# Lecture notes: a nanobody against a nucleotidyl transferase domain protein

The most distinctive residue of this site is a glutamate on a target helix. It carries a negative charge at the edge of a greasy patch, and six residues of the starting binder touch it. The target is a polymerase nucleotidyl transferase domain-containing protein, and the sequence shown may be only one domain of it. The binder is a nanobody, a single antibody domain that makes its contacts mostly through three loops, CDR1 to CDR3. Every structure and every binding outcome here is computed; nothing was measured.

Target sequence: MKEEVKKILLEIVEKLKREYKPIKIILYDSYAYGNPTEDSDIDLLILKNTNKRRVDRFVQVKRIIYNPNCKIPVSPLVYSPEELEERLRIGDDFIKEIIQKGTILYERASS

Starting binder sequence: DVQLQASGGGSVQAGGSLRLSCVASQNISRFILLGWYRQVPGSQRERVALIANGDATYAGSVEGRFTISRDNAKNSIYLQMNNLKPEDSAVYYCRALGPDDYWGQGTQVTVSS

Predicted structure:
Amino acid sequence: MKEEVKKILLEIVEKLKREYKPIKIILYDSYAYGNPTEDSDIDLLILKNTNKRRVDRFVQVKRIIYNPNCKIPVSPLVYSPEELEERLRIGDDFIKEIIQKGTILYERASS
Amino acid sequence: DVQLQASGGGSVQAGGSLRLSCVASQNISRFILLGWYRQVPGSQRERVALIANGDATYAGSVEGRFTISRDNAKNSIYLQMNNLKPEDSAVYYCRALGPDDYWGQGTQVTVSS
């Protein structure tokens, strides 16, 4: 992974830790286990205890991580634990791949 | 190939307490979700408590009375059950999830009035 991308990810993680307080942040797709191109997004799965609508979660995260100097688009996907359990229960291959292959950028202490 | 062994069930009078334990054969830190579920005969299993890292959520019927916790060093998941009611009587199952799905064998809880 290029040093520039690592710096971008560290900044995003620090903003989210401070201002959103997620349970876990997982990097997936091109930048985790694919071959990113100039058109590739930074794809993040964010586990957060929340009952807000999905669109409101997306807007809140985009506002928190906003950086006009960052040229790589960031695509956040926010799930609650209950929603994640549901997706895994029904065998959602997209979610299963993220959990299996994704890179954990941040997680809260477990005990 | 993970084995989950649930224990700690038994009979108790209403208002009493029980502590359920679930021991995993492998590190529980590898699972994204850990939980406790319960089932009465003729009904579907219902979620009682779910924990993601150190963050817990509960079914409304048990909130304030039950506490899920984990001890990664002991590969163990717990359910502390206080102020038990007859409607809490069920077989309780622990679960470890992500990406594969593992269930314990169950432990019976019986609450008499």
């Amino acid at each position: 992974m290029k040093e520039e991308v690592k710096k971008i990810l560290l900044e995003i993680v620090e903003k989210l830790k401070r201002e959103y307080k997620p349970i876990k942040i997982i990097l997936y797709d091109s930048y985790a286990y694919g071959n990113p191109t100039e058109d590739s997004d930074i794809d993040l799965l964010i586990l957060k205890n929340t009952n807000k609508r999905r669109v409101d979660r997306f807007v809140q995260v985009k506002r928190i991580i906003y950086n006009p100097n960052c040229k790589i688009p960031v695509s956040p996907l926010v799930y609650s634990p209950e929603e994640l359990e549901e997706r895994l229960r029904i065998g959602d291959d997209f979610i299963k791949e993220i959990i299996q292959k994704g890179t954990i950028l941040y997680e809260r202490a477990s005990s | 190939d993970v084995q989950l062994q649930a224990s700690g069930g038994g009979s108790v009078q209403a208002g009493g307490s029980l502590r359920l334990s679930c021991v995993a054969s492998q590190n529980i830190s590898r699972f994204i979700l850990l939980g406790w579920y319960r089932q009465v005969p003729g009904s579907q299993r219902e979620r009682v408590a779910l924990i993601a890292n150190g963050d817990a959520t509960y079914a409304g019927s048990v909130e304030g009375r039950f506490t899920i916790s984990r001890d990664n060093a002991k590969n163990s998941i717990y359910l502390q059950m206080n102020n038990l009611k007859p409607e809490d009587s069920a077989v309780y199952y622990c679960r470890a999830l992500g990406p594969d799905d593992y269930w314990g064998q169950g432990t019976q809880v019986t609450v008499s009035s």

Residues are numbered sequentially along each chain. The glutamate is target Glu85. Binder Arg47 and Arg95 form salt bridges with it, Tyr37 hydrogen-bonds to it, and Leu33, Leu50 and Leu97 lie against it. Nearby, target Leu84 and Ile99 offer a hydrophobic surface to binder Ile32. Elsewhere in the site, target Lys24, Glu107, Arg108 and Ser110 form a polar, charged rim, met by binder Asn53 and Asp55. Each design below mutates the baseline, meaning the best design so far.

1. The first design carries p.Ile32Leu in CDR1. In the baseline, Ile32 sits against target Lys24, Leu47, Leu84 and Ile99. Predicted affinity for the p.Ile32Leu variant goes down, by a large margin, and the baseline stands. The model finds no reliable placement for Leu32, so there are no new contacts to read. Leucine is as greasy as isoleucine and the same size, so the difference in side-chain shape is the likelier culprit.

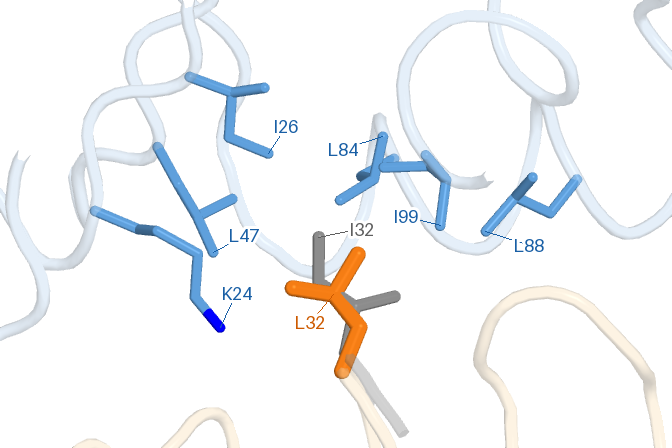
Close-up of p.Ile32Leu, with the old side chain in gray, the new one in orange and target residues in blue, including Lys24, Leu47, Leu84 and Ile99. Each close-up shows one of several predicted models, with close polar atoms joined by dashes; only those that persist from model to model count as bonds in the text.

2. The next design carries p.Asp55Asn in CDR2. Asp55 forms a salt bridge with target Arg108 and also touches Ile23. Predicted binding affinity following p.Asp55Asn turns out much lower, and Asp55 stays. Asn55 has no dependable modelled position. Asparagine is nearly the same size as aspartate but has no charge, so the loss of the charge pair with Arg108 probably matters most.

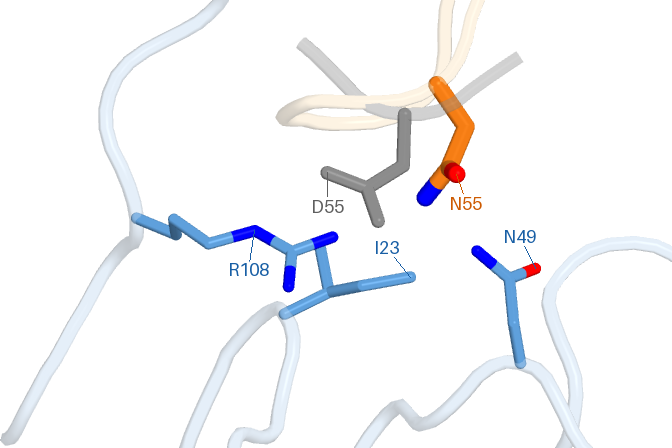
Close-up of p.Asp55Asn, with target residues Ile23, Asn49 and Arg108.

3. This design carries p.Thr57Ser, at the end of CDR2. Thr57 both hydrogen-bonds to target Glu82 and rests against it. p.Thr57Ser is predicted to impair binding, plainly though not drastically, and it is dropped. Ser57 keeps the hydrogen bond but loses the packing, and Asn53 loses its hydrogen bond to target Lys24. Serine is threonine without a methyl group, so the missing bulk may explain the loss.

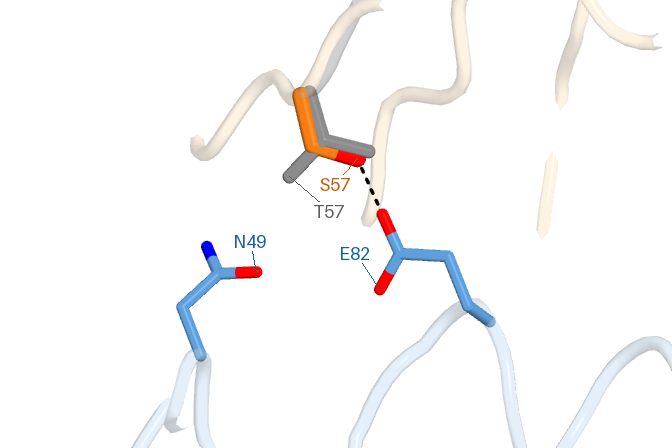
Close-up of p.Thr57Ser, with target residues Asn49 and Glu82.

4. Here the mutation is p.Leu97Met in CDR3. Leu97 lies against target Glu85 and Leu88. p.Leu97Met was evaluated computationally for its effect on binding to the target, and the predicted call is favorable. The mutation is carried forward. Met97 still touches Glu85 but no longer Leu88, while binder Pro99 gains a contact with target Lys96. One contact lost and one gained is too little to explain the improvement.

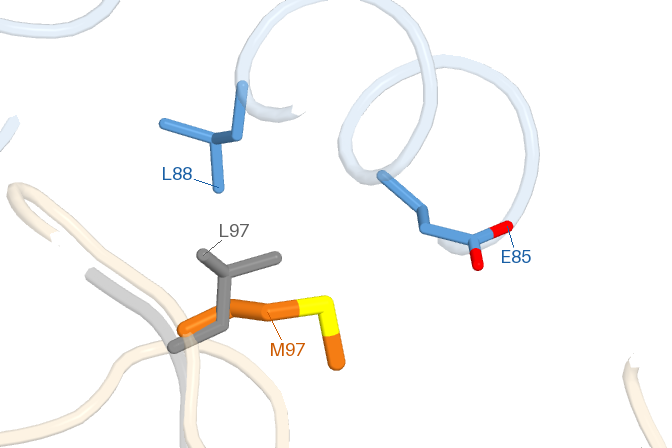
Close-up of p.Leu97Met, with target residues Glu85 and Leu88.

5. This design carries p.Arg30Gln in CDR1. Arg30 has no steady contact with the target. Following p.Arg30Gln, this binder is predicted to bind the target about as strongly as before, and the baseline keeps Arg30. Gln30 makes no steady contact either. Elsewhere, Ala52 gains a contact with target Pro81, while Gly54 loses a backbone hydrogen bond with Ala109 and Pro99 lets go of Lys96. A side chain without steady target contact probably has little direct influence.

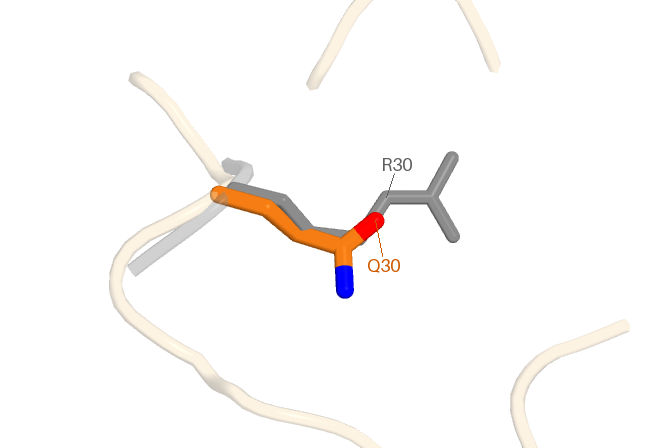
Close-up of p.Arg30Gln, where no target residue is close enough to be drawn.

6. The mutation is p.Ile32Thr, back in CDR1. In the current baseline, Ile32 touches target Lys24, Leu84 and Ile99. Predicted affinity for the p.Ile32Thr variant goes down sharply, and Ile32 is kept. Thr32 reaches only Ile99. Contacts also disappear at Gly54, Asp55 and Arg70. Threonine is smaller and more polar than isoleucine, so it probably fills this greasy spot poorly.

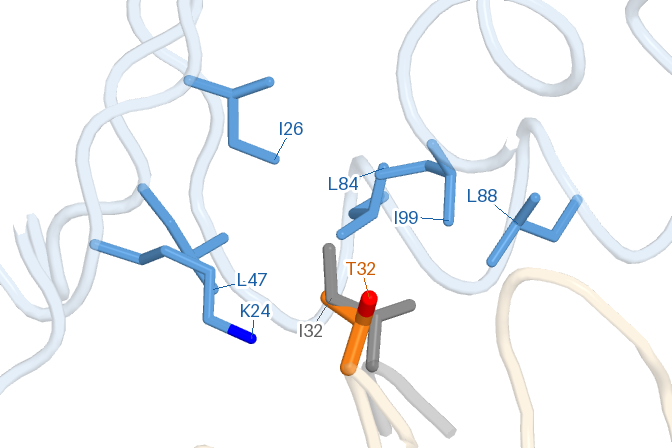
Close-up of p.Ile32Thr, with target residues including Lys24, Leu84 and Ile99.

7. Next comes p.Leu33Arg, also in CDR1. Leu33 lies against target Pro81, Leu84 and Glu85. Predicted binding affinity following p.Leu33Arg turns out far lower, and the mutation is discarded. The model gives Arg33 no trustworthy position. An arginine could in principle pair with Glu85, but a long, charged side chain is probably a poor substitute for leucine beside Pro81 and Leu84.

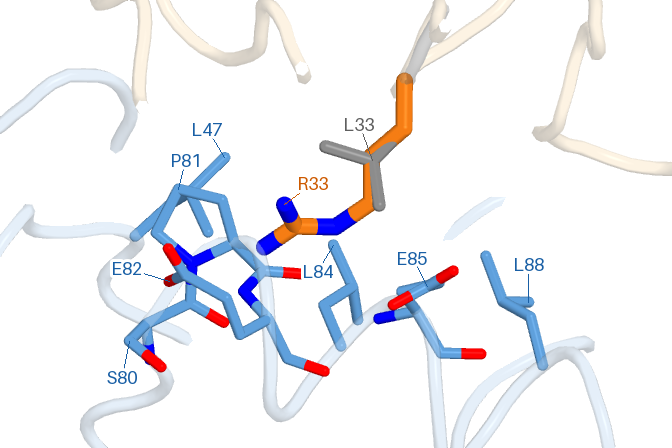
Close-up of p.Leu33Arg, with the variant laid onto the earlier design's pose and target residues including Pro81, Leu84 and Glu85.

8. This design carries p.Asp101Ser in CDR3. Asp101 only grazes target Arg89. p.Asp101Ser is predicted to improve binding, and it joins the baseline. Yet Ser101 makes no steady contact, and three others vanish: the Gly54 backbone hydrogen bond with Ala109, Met97 against Glu85, and Pro99 against Lys96. The contacts do not account for this predicted gain.

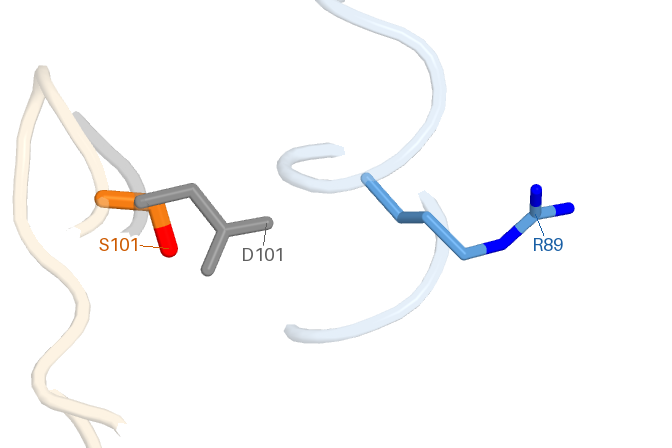
Close-up of p.Asp101Ser, with target residue Arg89.

9. The mutation is p.Leu50Arg in CDR2. Leu50 touches target Pro81, Glu82 and Glu85. p.Leu50Arg was evaluated computationally for its effect on binding to the target, and the predicted call is strongly unfavorable. Leu50 remains. Arg50 cannot be placed with any confidence. Two acidic residues nearby might seem to welcome a positive charge, but the lost greasy contact probably costs more.

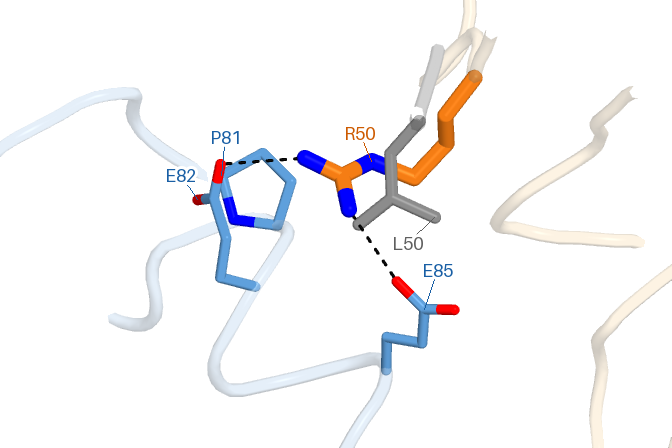
Close-up of p.Leu50Arg, with target residues Pro81, Glu82 and Glu85.

10. This design carries p.Ala52Gly in CDR2. Ala52 rests its small side chain against target Ile23. Following p.Ala52Gly, this binder is predicted to bind the target much more weakly, and Ala52 is retained. No dependable pose emerges for Gly52. Glycine has no side chain to offer Ile23, which may contribute to the loss.

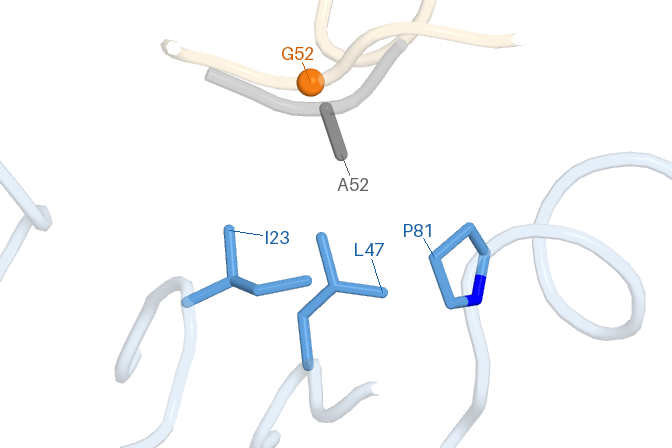
Close-up of p.Ala52Gly, with target residues Ile23, Leu47 and Pro81.

11. Three mutations arrive together: p.Leu33Ile, p.Gly54Gln and p.Asp55Leu. Leu33 touches target Pro81, Leu84 and Glu85; Gly54 only brushes Ala109 and Ser110; Asp55 touches Ile23 and holds its salt bridge with Arg108. Predicted affinity for the triple variant goes down heavily, and none of the three is kept. All three new residues lack a reliable placement. Losing the charge of Asp55 is a likely contributor, but the blame cannot be divided.

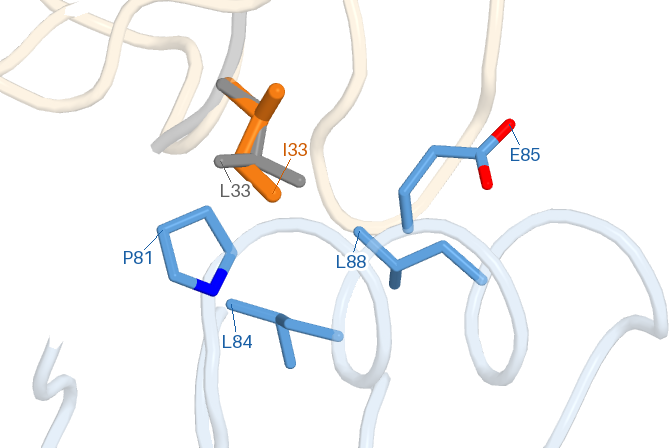
Close-up of p.Leu33Ile, with target residues Pro81, Leu84, Glu85 and Leu88.

12. Another trio follows: p.Arg30Gln, p.Gly54Ser and p.Pro99Val. Arg30 touches nothing steadily, Gly54 brushes Ala109 and Ser110, and Pro99 lies against target Ile99 and Gln100. Predicted binding affinity following the three mutations turns out higher, and all three enter the baseline. Ser54 now hydrogen-bonds to the backbone of Ala109 and touches Ser110, while Val99 keeps both of Pro99's contacts. Asn53 gains contacts with Arg108 and Ser110, though Arg95 loses its salt bridge with Glu85. The added polar contacts may help, but no single mutation can be credited.

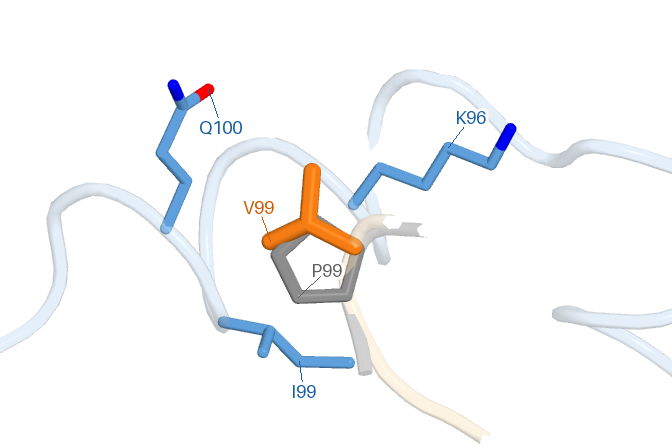
Close-up of p.Pro99Val, with target residues Lys96, Ile99 and Gln100.

13. The mutation is p.Asn53Leu in CDR2. Asn53 hydrogen-bonds to target Lys24, Glu107, Ser110 and the backbone of Arg108, and also touches Ile23 and Arg108. p.Asn53Leu is predicted to impair binding severely, so Asn53 stays. Leu53 touches Ile23, Lys24 and Glu107 but makes no hydrogen bonds, and contacts at Ile32, Ser54 and Arg70 are lost too. A greasy side chain cannot replace hydrogen bonds on this polar rim, which is the likely reason.

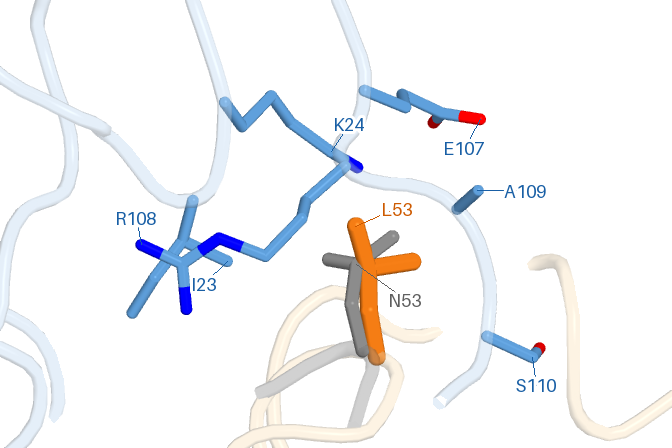
Close-up of p.Asn53Leu, with target residues including Lys24, Glu107, Arg108 and Ser110.

14. This design carries p.Ser54Ala. Ser54 hydrogen-bonds to the backbone of Ala109 and touches Ser110. p.Ser54Ala was evaluated computationally for its effect on binding to the target, and the predicted call is neutral. The baseline keeps Ser54. Ala54 still touches Ser110 but loses the hydrogen bond, and Asn53 no longer lies against Arg108. The serine's hydrogen bond therefore seems to add little on its own.

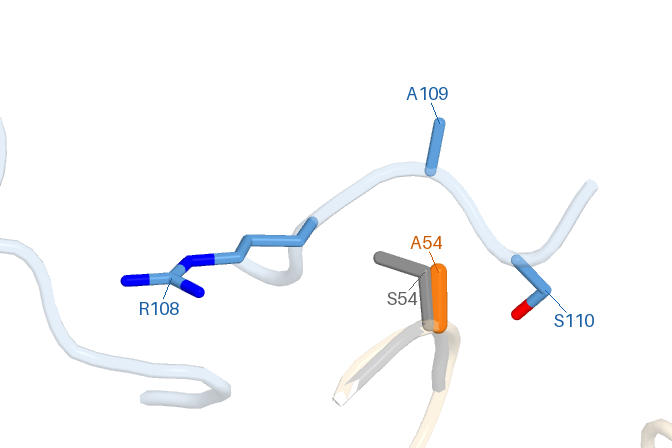
Close-up of p.Ser54Ala, with target residues Arg108, Ala109 and Ser110.

15. The mutation is p.Leu33Met. Leu33 still touches target Pro81, Leu84 and Glu85. Following p.Leu33Met, this binder is predicted to bind the target far more weakly, and Leu33 is kept. Met33 touches the same three residues, Ser54 gains a backbone hydrogen bond with Ala109, and Arg95 regains its salt bridge with Glu85. On contacts alone this design looks sound, so they leave the loss unexplained.

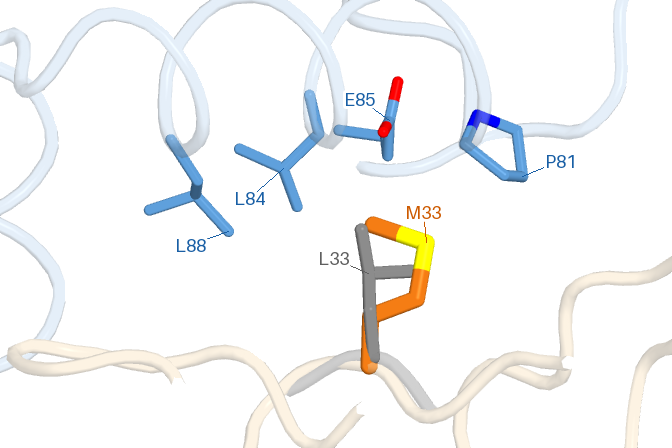
Close-up of p.Leu33Met, with target residues Pro81, Leu84, Glu85 and Leu88.

16. Three CDR2 mutations come together: p.Ala52Ser, p.Asn53Asp and p.Ala56Ser. Ala52 touches target Ile23, Asn53 holds its network of hydrogen bonds on the polar rim, and Ala56 just grazes Asn49. Predicted affinity for this triple variant goes down by a wide margin, and all three are rejected. None of the new residues is placed reliably. Asp53 would put a negative charge near Glu107, a possible source of repulsion, but the mutations cannot be separated.

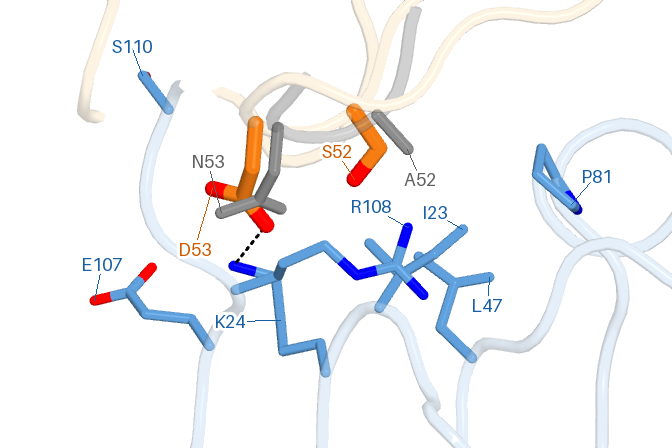
Close-up of p.Asn53Asp and p.Ala52Ser, with target residues including Ile23, Lys24, Glu107 and Arg108.

17. This design carries p.Ala52Tyr. Ala52 makes its single contact with target Ile23. Predicted binding affinity following p.Ala52Tyr turns out much lower, and the alanine stays. Tyr52 has no trustworthy modelled position. Tyrosine is far larger than alanine, so crowding is the probable cause.

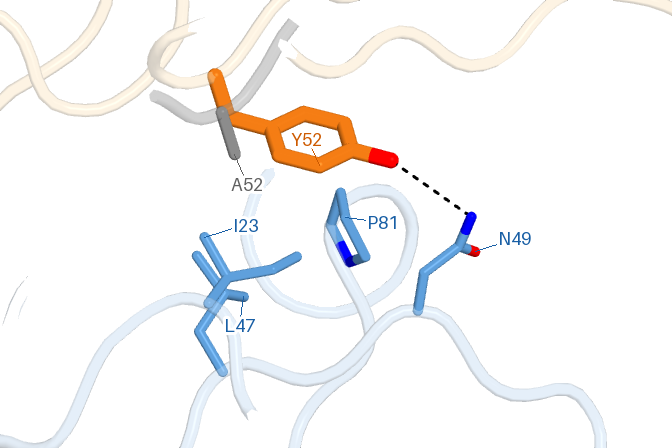
Close-up of p.Ala52Tyr, with target residues Ile23, Leu47, Asn49 and Pro81.

18. The mutation is p.Thr57His. Thr57 hydrogen-bonds to target Glu82 and lies against it. p.Thr57His is predicted to impair binding, by a plain but not extreme amount, and Thr57 is kept. His57 touches Asn49, Pro81 and Glu82 but loses the hydrogen bond. The broader contact apparently does not make up for it.

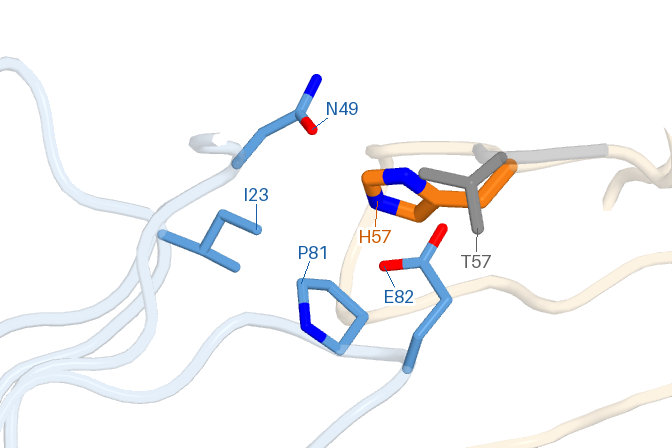
Close-up of p.Thr57His, with target residues Ile23, Asn49, Pro81 and Glu82.

The best design overall is the one from paragraph 12. It differs from the start by p.Arg30Gln, p.Gly54Ser, p.Leu97Met, p.Pro99Val and p.Asp101Ser, and its predicted binding is far stronger than the starting design's.

Final binder sequence: DVQLQASGGGSVQAGGSLRLSCVASQNISQFILLGWYRQVPGSQRERVALIANSDATYAGSVEGRFTISRDNAKNSIYLQMNNLKPEDSAVYYCRAMGVDSYWGQGTQVTVSS

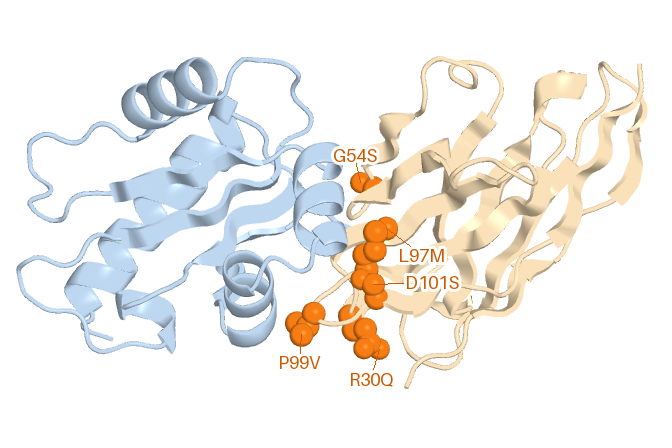
The whole final complex, with the target in pale blue, the binder in pale orange and the side chains that differ from the start as orange spheres.

What this target wants from a binder, as far as the predictions go, is a greasy center and a precise polar rim. At position 32 they favor isoleucine, against target Lys24, Leu84 and Ile99; both leucine and threonine cost a great deal. At position 33 they favor leucine over arginine and methionine, while isoleucine was seen only in a failing group. Position 50 also favors leucine, with arginine the only alternative tested. Position 52 wants a small side chain beside Ile23: glycine and tyrosine both fare badly, and serine appeared only in a failing group.

On the rim, the predictions favor asparagine at 53, probably for its hydrogen bonds, and aspartate at 55, probably for its charge pair with Arg108. Threonine at 57 combines a hydrogen bond with packing on Glu82, and each replacement loses one of the two. Tyr37 and Arg47 still engage Glu85 in the final design, but neither was mutated, so their importance is only inferred.

The more forgiving positions lie around these. Position 30 tolerates glutamine, position 54 accepts serine or alanine, and the changes at 97 and 101 are predicted to help for reasons the contacts do not show. Valine at 99 belongs to a successful group, so its own share is unknown. What to avoid, on these predictions, is a charge in the greasy center, a greasy side chain at 53, the loss of charge at 55, and the assumption that a similar side chain, or an unchanged set of contacts, will preserve predicted binding.